Side chains at the interface of a minibinder and ClpS

The surface this binder covers on ClpS, the ATP-dependent Clp protease adaptor from Ancylomarina, is mostly helical, with a stretch of loop alongside. It mixes aromatic and aliphatic side chains with polar and charged ones. The binder is a 76-residue miniprotein that meets it with an N-terminal loop and its first and third helices.

Target sequence: MKDPEHVLCLHNDNIHSFDYVVETLMEVCGHTSDQAEQCAYLTHYKGKSEVKVGRLSDLSVLQKQLENRGLTISVETNKTAY

Starting binder sequence: INLPRTKAKYARFLRNNLRKLRAIPYDSPALREAIRLAEELLAKAEAVPSPDQRVPAITDQDMIDYLDAREAVERE

Predicted starting complex, target first:
Amino acid sequence: MKDPEHVLCLHNDNIHSFDYVVETLMEVCGHTSDQAEQCAYLTHYKGKSEVKVGRLSDLSVLQKQLENRGLTISVETNKTAY
Amino acid sequence: INLPRTKAKYARFLRNNLRKLRAIPYDSPALREAIRLAEELLAKAEAVPSPDQRVPAITDQDMIDYLDAREAVERE
Repeated sequence: MKDPEHVLCLHNDNIHSFDYVVETLMEVCGHTSDQAEQCAYLTHYKGKSEVKVGRLSDLSVLQKQLENRGLTISVETNKTAY
Repeated sequence: INLPRTKAKYARFLRNNLRKLRAIPYDSPALREAIRLAEELLAKAEAVPSPDQRVPAITDQDMIDYLDAREAVERE
């Protein structure tokens, strides 16, 4: 039985530049510049954004990569998948 | 996040957002409000002559209000 869908979330910090966050999301998560910019704006103003939906195992790899780059990340169960 | 509050950043973000909102094939009060707010903010950004200039007419609350309106559309 497959794991339920999870959501990779980016949390706001007062450390990184907008461009750094955008470039990092594009490099690690494969976002287009438009997707990465949307996530960065949401994170800045709303405190958090949902960056990617997927299996826990896949998102855990991305979480570690993003955390290694200094970003604050959580992986949460995707409640909207039902 | 150290967010640049310049014409170039706001205009790019708002134009991209409007393109996506206008492509939605249905109409709703939430969609109309999101488009109205985005158009208002884009006009403020376009009034500034240089892409590197800040846009003080767009406040942080304006952006929060727009993002709330956009989220309401995406939850539909």

The structures here are computed rather than measured, so every effect on binding is a prediction. Each design makes one mutation in the parent, meaning the best binder so far, and is compared with it.

Design 1. With tyrosine in place of Phe13, in helix 1, the modelled binder seems to bind no differently. Either ring rests against the target's Gln38 and Tyr41. The added hydroxyl forms a hydrogen bond to Gln38, as does the binder's Arg70, but the binder's Asn17 loses its own, so the changes may offset one another. Phe13 stays.

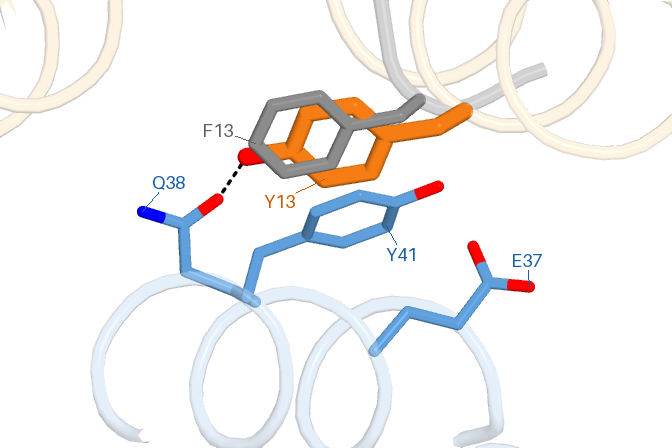
Tyrosine (orange) in place of the binder's Phe13 (gray), with target residues Glu37, Gln38 and Tyr41 in blue. These views use one predicted model apiece and draw its polar contacts as dashes; some don't hold up in repeat predictions, and the text doesn't count them.

Design 2. Valine in place of Met63, in helix 3, brings a predicted loss in affinity. Methionine lies against both Tyr41 and Tyr45 of the target, whereas valine reaches only Tyr45. A short, branched side chain probably cannot span the two rings as a long, flexible one does.

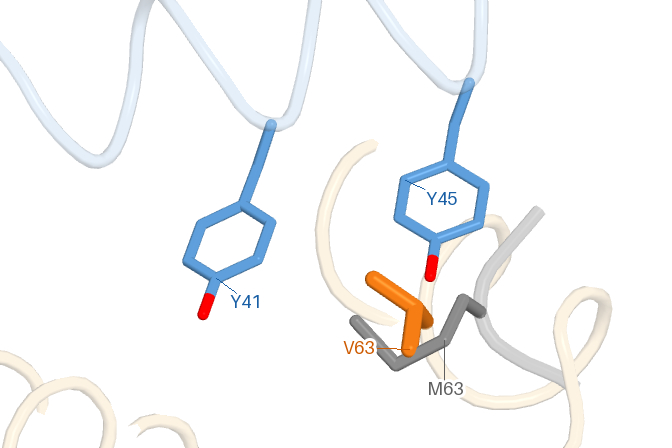
Valine in place of the binder's Met63, beside target residues Tyr41 and Tyr45.

Design 3. With tyrosine in place of Arg12, in helix 1, binding is expected to stay level with the parent. Arginine's salt bridges to the target's Asp34 and Glu37 disappear, but tyrosine still leans on Glu37 and hydrogen-bonds to Ser33. Those contacts, with some rearrangement elsewhere, may be enough to compensate. The parent keeps its arginine.

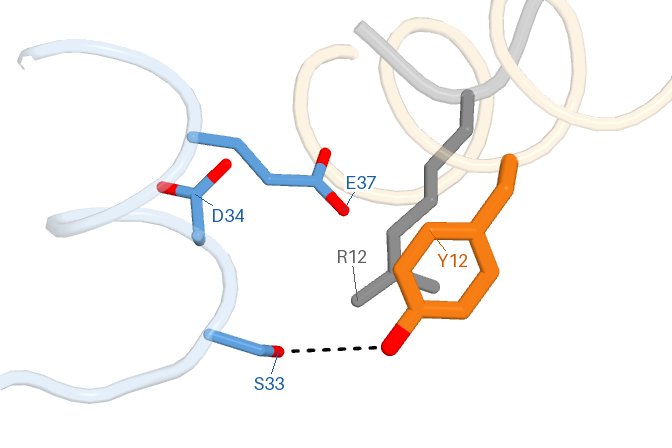
Tyrosine in place of the binder's Arg12, with target residues Ser33, Asp34 and Glu37.

Design 4. In silico, arginine in place of Lys9, in helix 1, should not alter affinity. Both residues are long and positively charged, and they do the same job: contact with the target's Phe18, a salt bridge to Asp19 and a backbone hydrogen bond to Tyr41. The mutation is not carried forward.

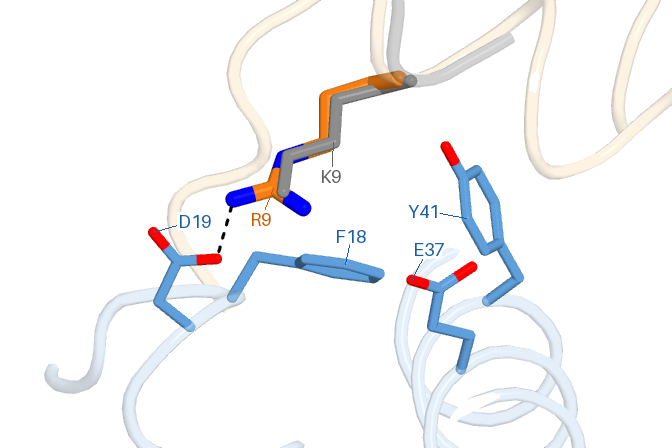
Arginine in place of the binder's Lys9, with target residues Phe18, Asp19, Glu37 and Tyr41.

Design 5. Modelled with the target, the design with tyrosine in place of Met63 is seemingly a far weaker binder. Methionine fits against the target's Tyr41 and Tyr45, but the mutant cannot be placed reliably, so its contacts are unknown. A rigid ring may be too bulky for a spot where valine appears too short.

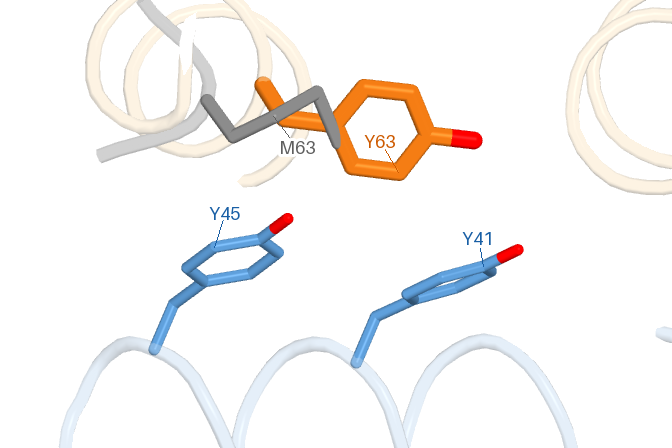
Tyrosine in place of the binder's Met63, with target residues Tyr41 and Tyr45.

Design 6. For tyrosine in place of Asp68, in helix 3, the computed result is a loss in affinity. Aspartate pairs with the positive charge of the target's Lys46, while the neutral tyrosine finds no lasting partner. The binder also loses contacts with the target's Gln38 and Leu42. The missing salt bridge is the likeliest cause.

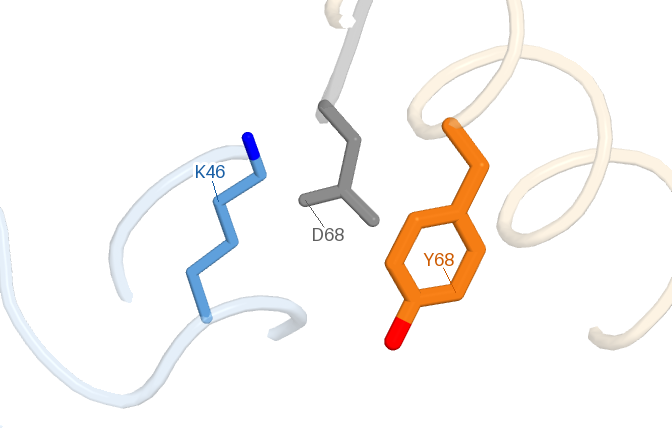
Tyrosine in place of the binder's Asp68, near target residue Lys46.

Design 7. Once phenylalanine stands in place of Leu3, in the N-terminal loop, binding is expected to decrease. Leucine nestles among the target's Phe18, Tyr41, His44 and Tyr45, and phenylalanine keeps all but Tyr45. This aromatic cluster seems to suit a compact, branched side chain better than another flat ring.

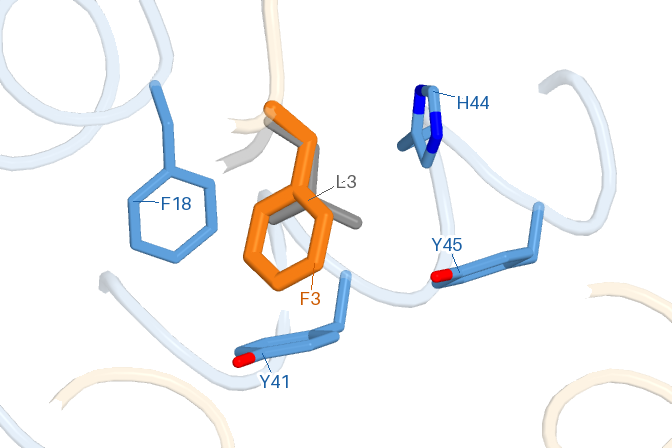
Phenylalanine in place of the binder's Leu3, with target residues Phe18, Tyr41, His44 and Tyr45.

Design 8. By calculation, serine in place of Ile1, at the binder's N-terminus, should lower affinity. Isoleucine tucks in among the target's Phe18, Val21, Ala40, Thr43 and His44, while its backbone hydrogen-bonds to Asn12, Asp13 and His44. Small, polar serine only grazes the site. The backbone bonds go too, which suggests that the hydrophobic side chain holds the terminus in position to make them.

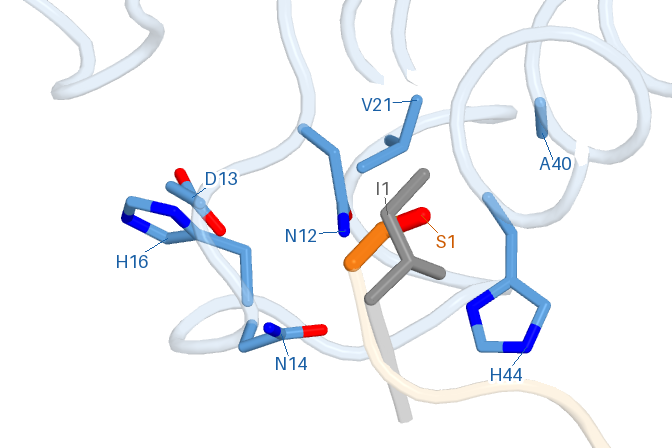
Serine in place of the binder's Ile1, with target residues including Asn12, Asp13, Val21, Ala40 and His44.

Design 9. With aspartate in place of Leu3, the modelled binder appears weaker. Aspartate gives up leucine's packing in the aromatic cluster, instead touching the target's Ser17 and hydrogen-bonding to the backbone of Phe18. The binder's Arg5 moves against the rings, while Ile1 and Asn2 lose some backbone bonding. The loop probably rearranges to avoid burying a negative charge.

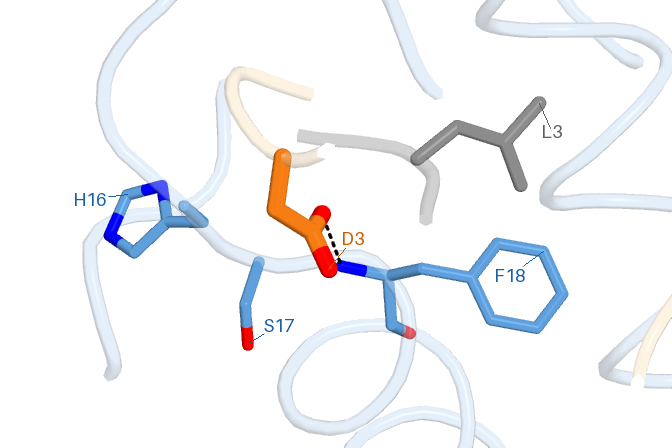
Aspartate in place of the binder's Leu3, with the parent laid onto the new pose and target residues His16, Ser17 and Phe18.

Design 10. Histidine in place of Lys9 gives a predicted drop in affinity. It still touches the target's Phe18, but lacks lysine's salt bridge to Asp19 and backbone hydrogen bond to Tyr41. Histidine is shorter and usually uncharged, so it may be unable to engage Asp19 as lysine and arginine do.

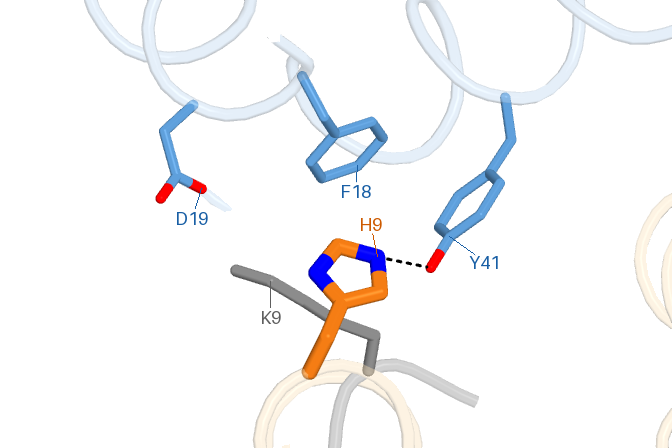
Histidine in place of the binder's Lys9, with target residues Phe18, Asp19 and Tyr41.

Design 11. With tyrosine in place of Lys9, binding is expected to increase greatly. The ring lies against the target's Phe18 and Asp19, a hydrogen bond to Asp19 replaces the salt bridge, and the backbone bond to Tyr41 survives. Tyrosine plausibly combines what the other residues here offer separately: a ring for packing, like histidine, and a polar tip that reaches Asp19, like lysine and arginine. This design becomes the parent.

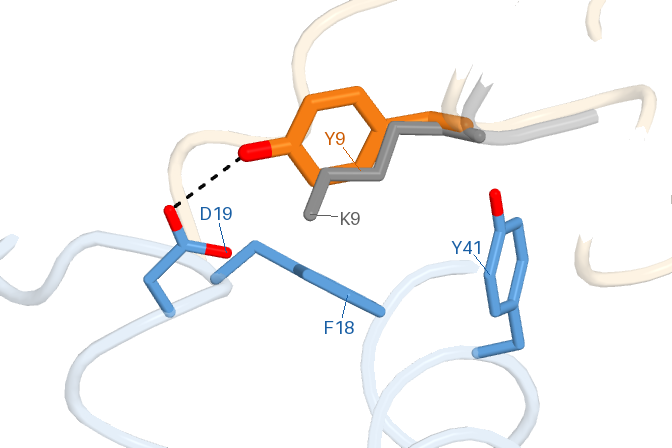
Tyrosine in place of the binder's Lys9, with target residues Phe18, Asp19 and Tyr41.

Design 12. In silico, lysine in place of Asn2, in the N-terminal loop, should leave affinity about the same. Both residues pair their backbone with that of the target's His16 and Phe18. Lysine adds contact with Ile15 and His16 and a hydrogen bond to the Ile15 backbone, to no evident benefit. This position may work mainly through its main chain, and Asn2 stays.

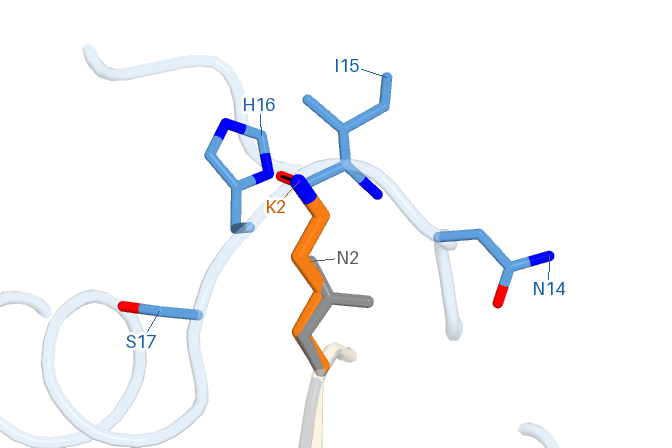
Lysine in place of the binder's Asn2, with target residues Asn14, Ile15, His16 and Ser17.

Design 13. Tyrosine in place of Arg12, now modelled alongside the binder's Tyr9, seemingly makes a weaker binder. Tyrosine stays against the target's Glu37 but loses arginine's salt bridge to it. In design 3, where this mutation is neutral, the tyrosine also hydrogen-bonds to the target's Ser33. That bond is absent here, which may leave the lost charge uncompensated. A result in one parent need not hold in another.

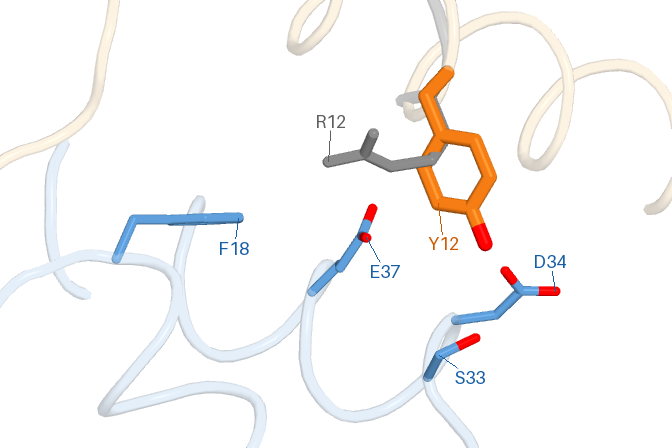
Tyrosine in place of the binder's Arg12, with target residues Phe18, Ser33, Asp34 and Glu37.

Design 14. For tyrosine in place of Arg70, in helix 3, the prediction is a gain in affinity. Arginine only brushes the target's Gln38, whereas the ring settles against it. The binder's Lys20 also gains a hydrogen bond to Gln38, and its Glu71 meets the target's Leu42. Closer packing across this patch probably accounts for the gain, and Tyr70 joins Tyr9 in the parent.

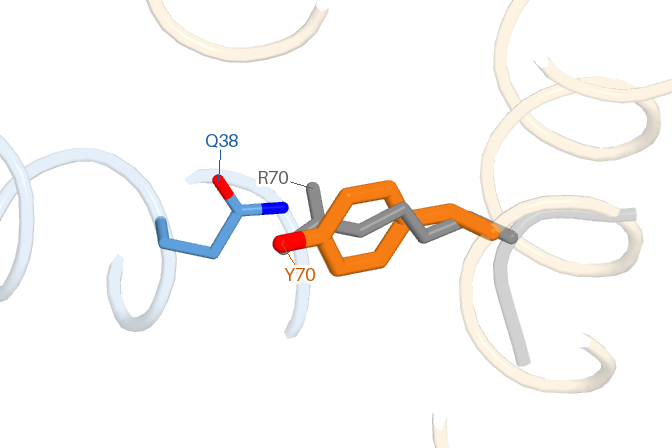
Tyrosine in place of the binder's Arg70, beside target residue Gln38.

Design 15. Once lysine stands in place of Arg5, in the N-terminal loop, binding is expected to increase. Arginine hydrogen-bonds to the target's His44, while lysine makes only glancing contact with His44 and Tyr45. Elsewhere, the binder's Tyr10 comes to rest on the target's Tyr41. That may help, but the contacts do not clearly explain the result. Lys5 is carried forward.

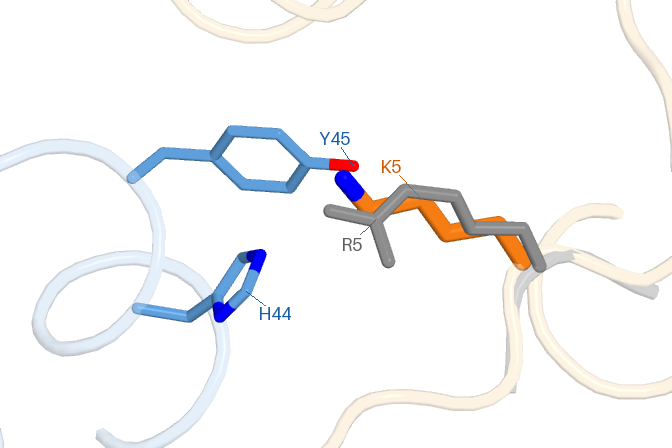
Lysine in place of the binder's Arg5, with target residues His44 and Tyr45.

Design 16. By calculation, phenylalanine in place of Tyr70 should not change affinity. Both side chains sit against the target's Gln38, and they differ only by a hydroxyl, so the ring is probably the useful part. The parent keeps Tyr70.

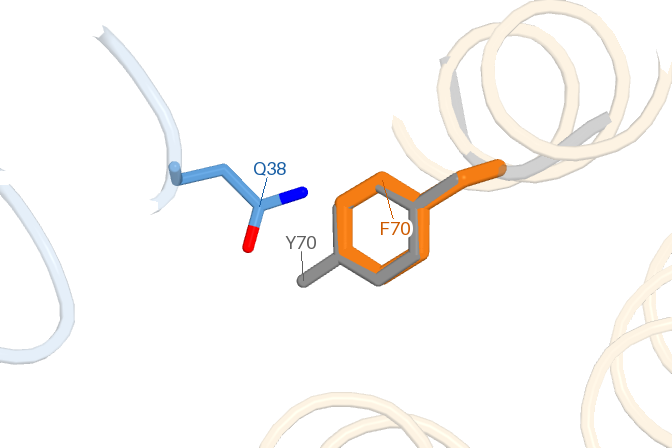
Phenylalanine in place of the binder's Tyr70, beside target residue Gln38.

The best binder overall is design 15, with lysine in place of Arg5, tyrosine in place of Lys9 and tyrosine in place of Arg70. It is predicted to bind far better than the starting design, and its interface is modelled with confidence.

Final binder sequence: INLPKTKAYYARFLRNNLRKLRAIPYDSPALREAIRLAEELLAKAEAVPSPDQRVPAITDQDMIDYLDAYEAVERE

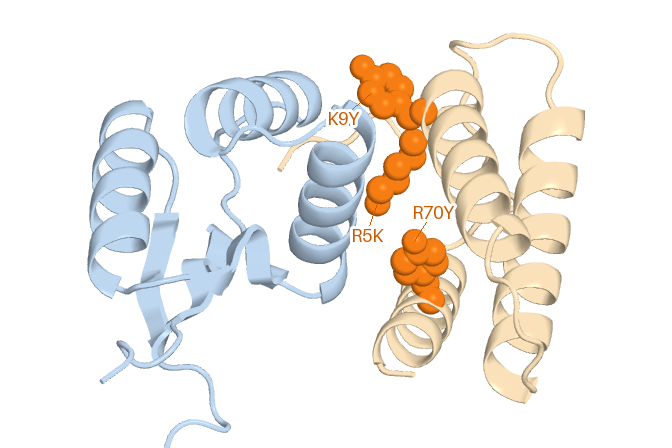
The whole final complex, with the target pale blue, the binder pale orange and the binder's changed side chains, Lys5, Tyr9 and Tyr70, as orange spheres.

The predictions favor a binder anchored by its N-terminal loop, with hydrophobic isoleucine at position 1, backbone hydrogen bonds at position 2 and leucine at position 3 among the target's aromatic rings. Lysine is preferred to arginine at position 5, for unclear reasons. In helix 1, the largest predicted gain comes from tyrosine at position 9, which both packs against the target's Phe18 and bonds to Asp19. Alongside it, position 12 favors arginine facing the target's Glu37, and position 13 accepts phenylalanine or tyrosine.

In helix 3, the models favor flexible methionine at position 63 across the target's Tyr41 and Tyr45, a negative charge at 68 for the target's Lys46, and an aromatic ring at 70 against its Gln38. They argue against a small polar residue at position 1, a negative charge or large ring at 3, histidine at 9, a short branched or bulky aromatic side chain at 63, and trading a salt bridge for tyrosine at 68 or, once Tyr9 is present, at 12.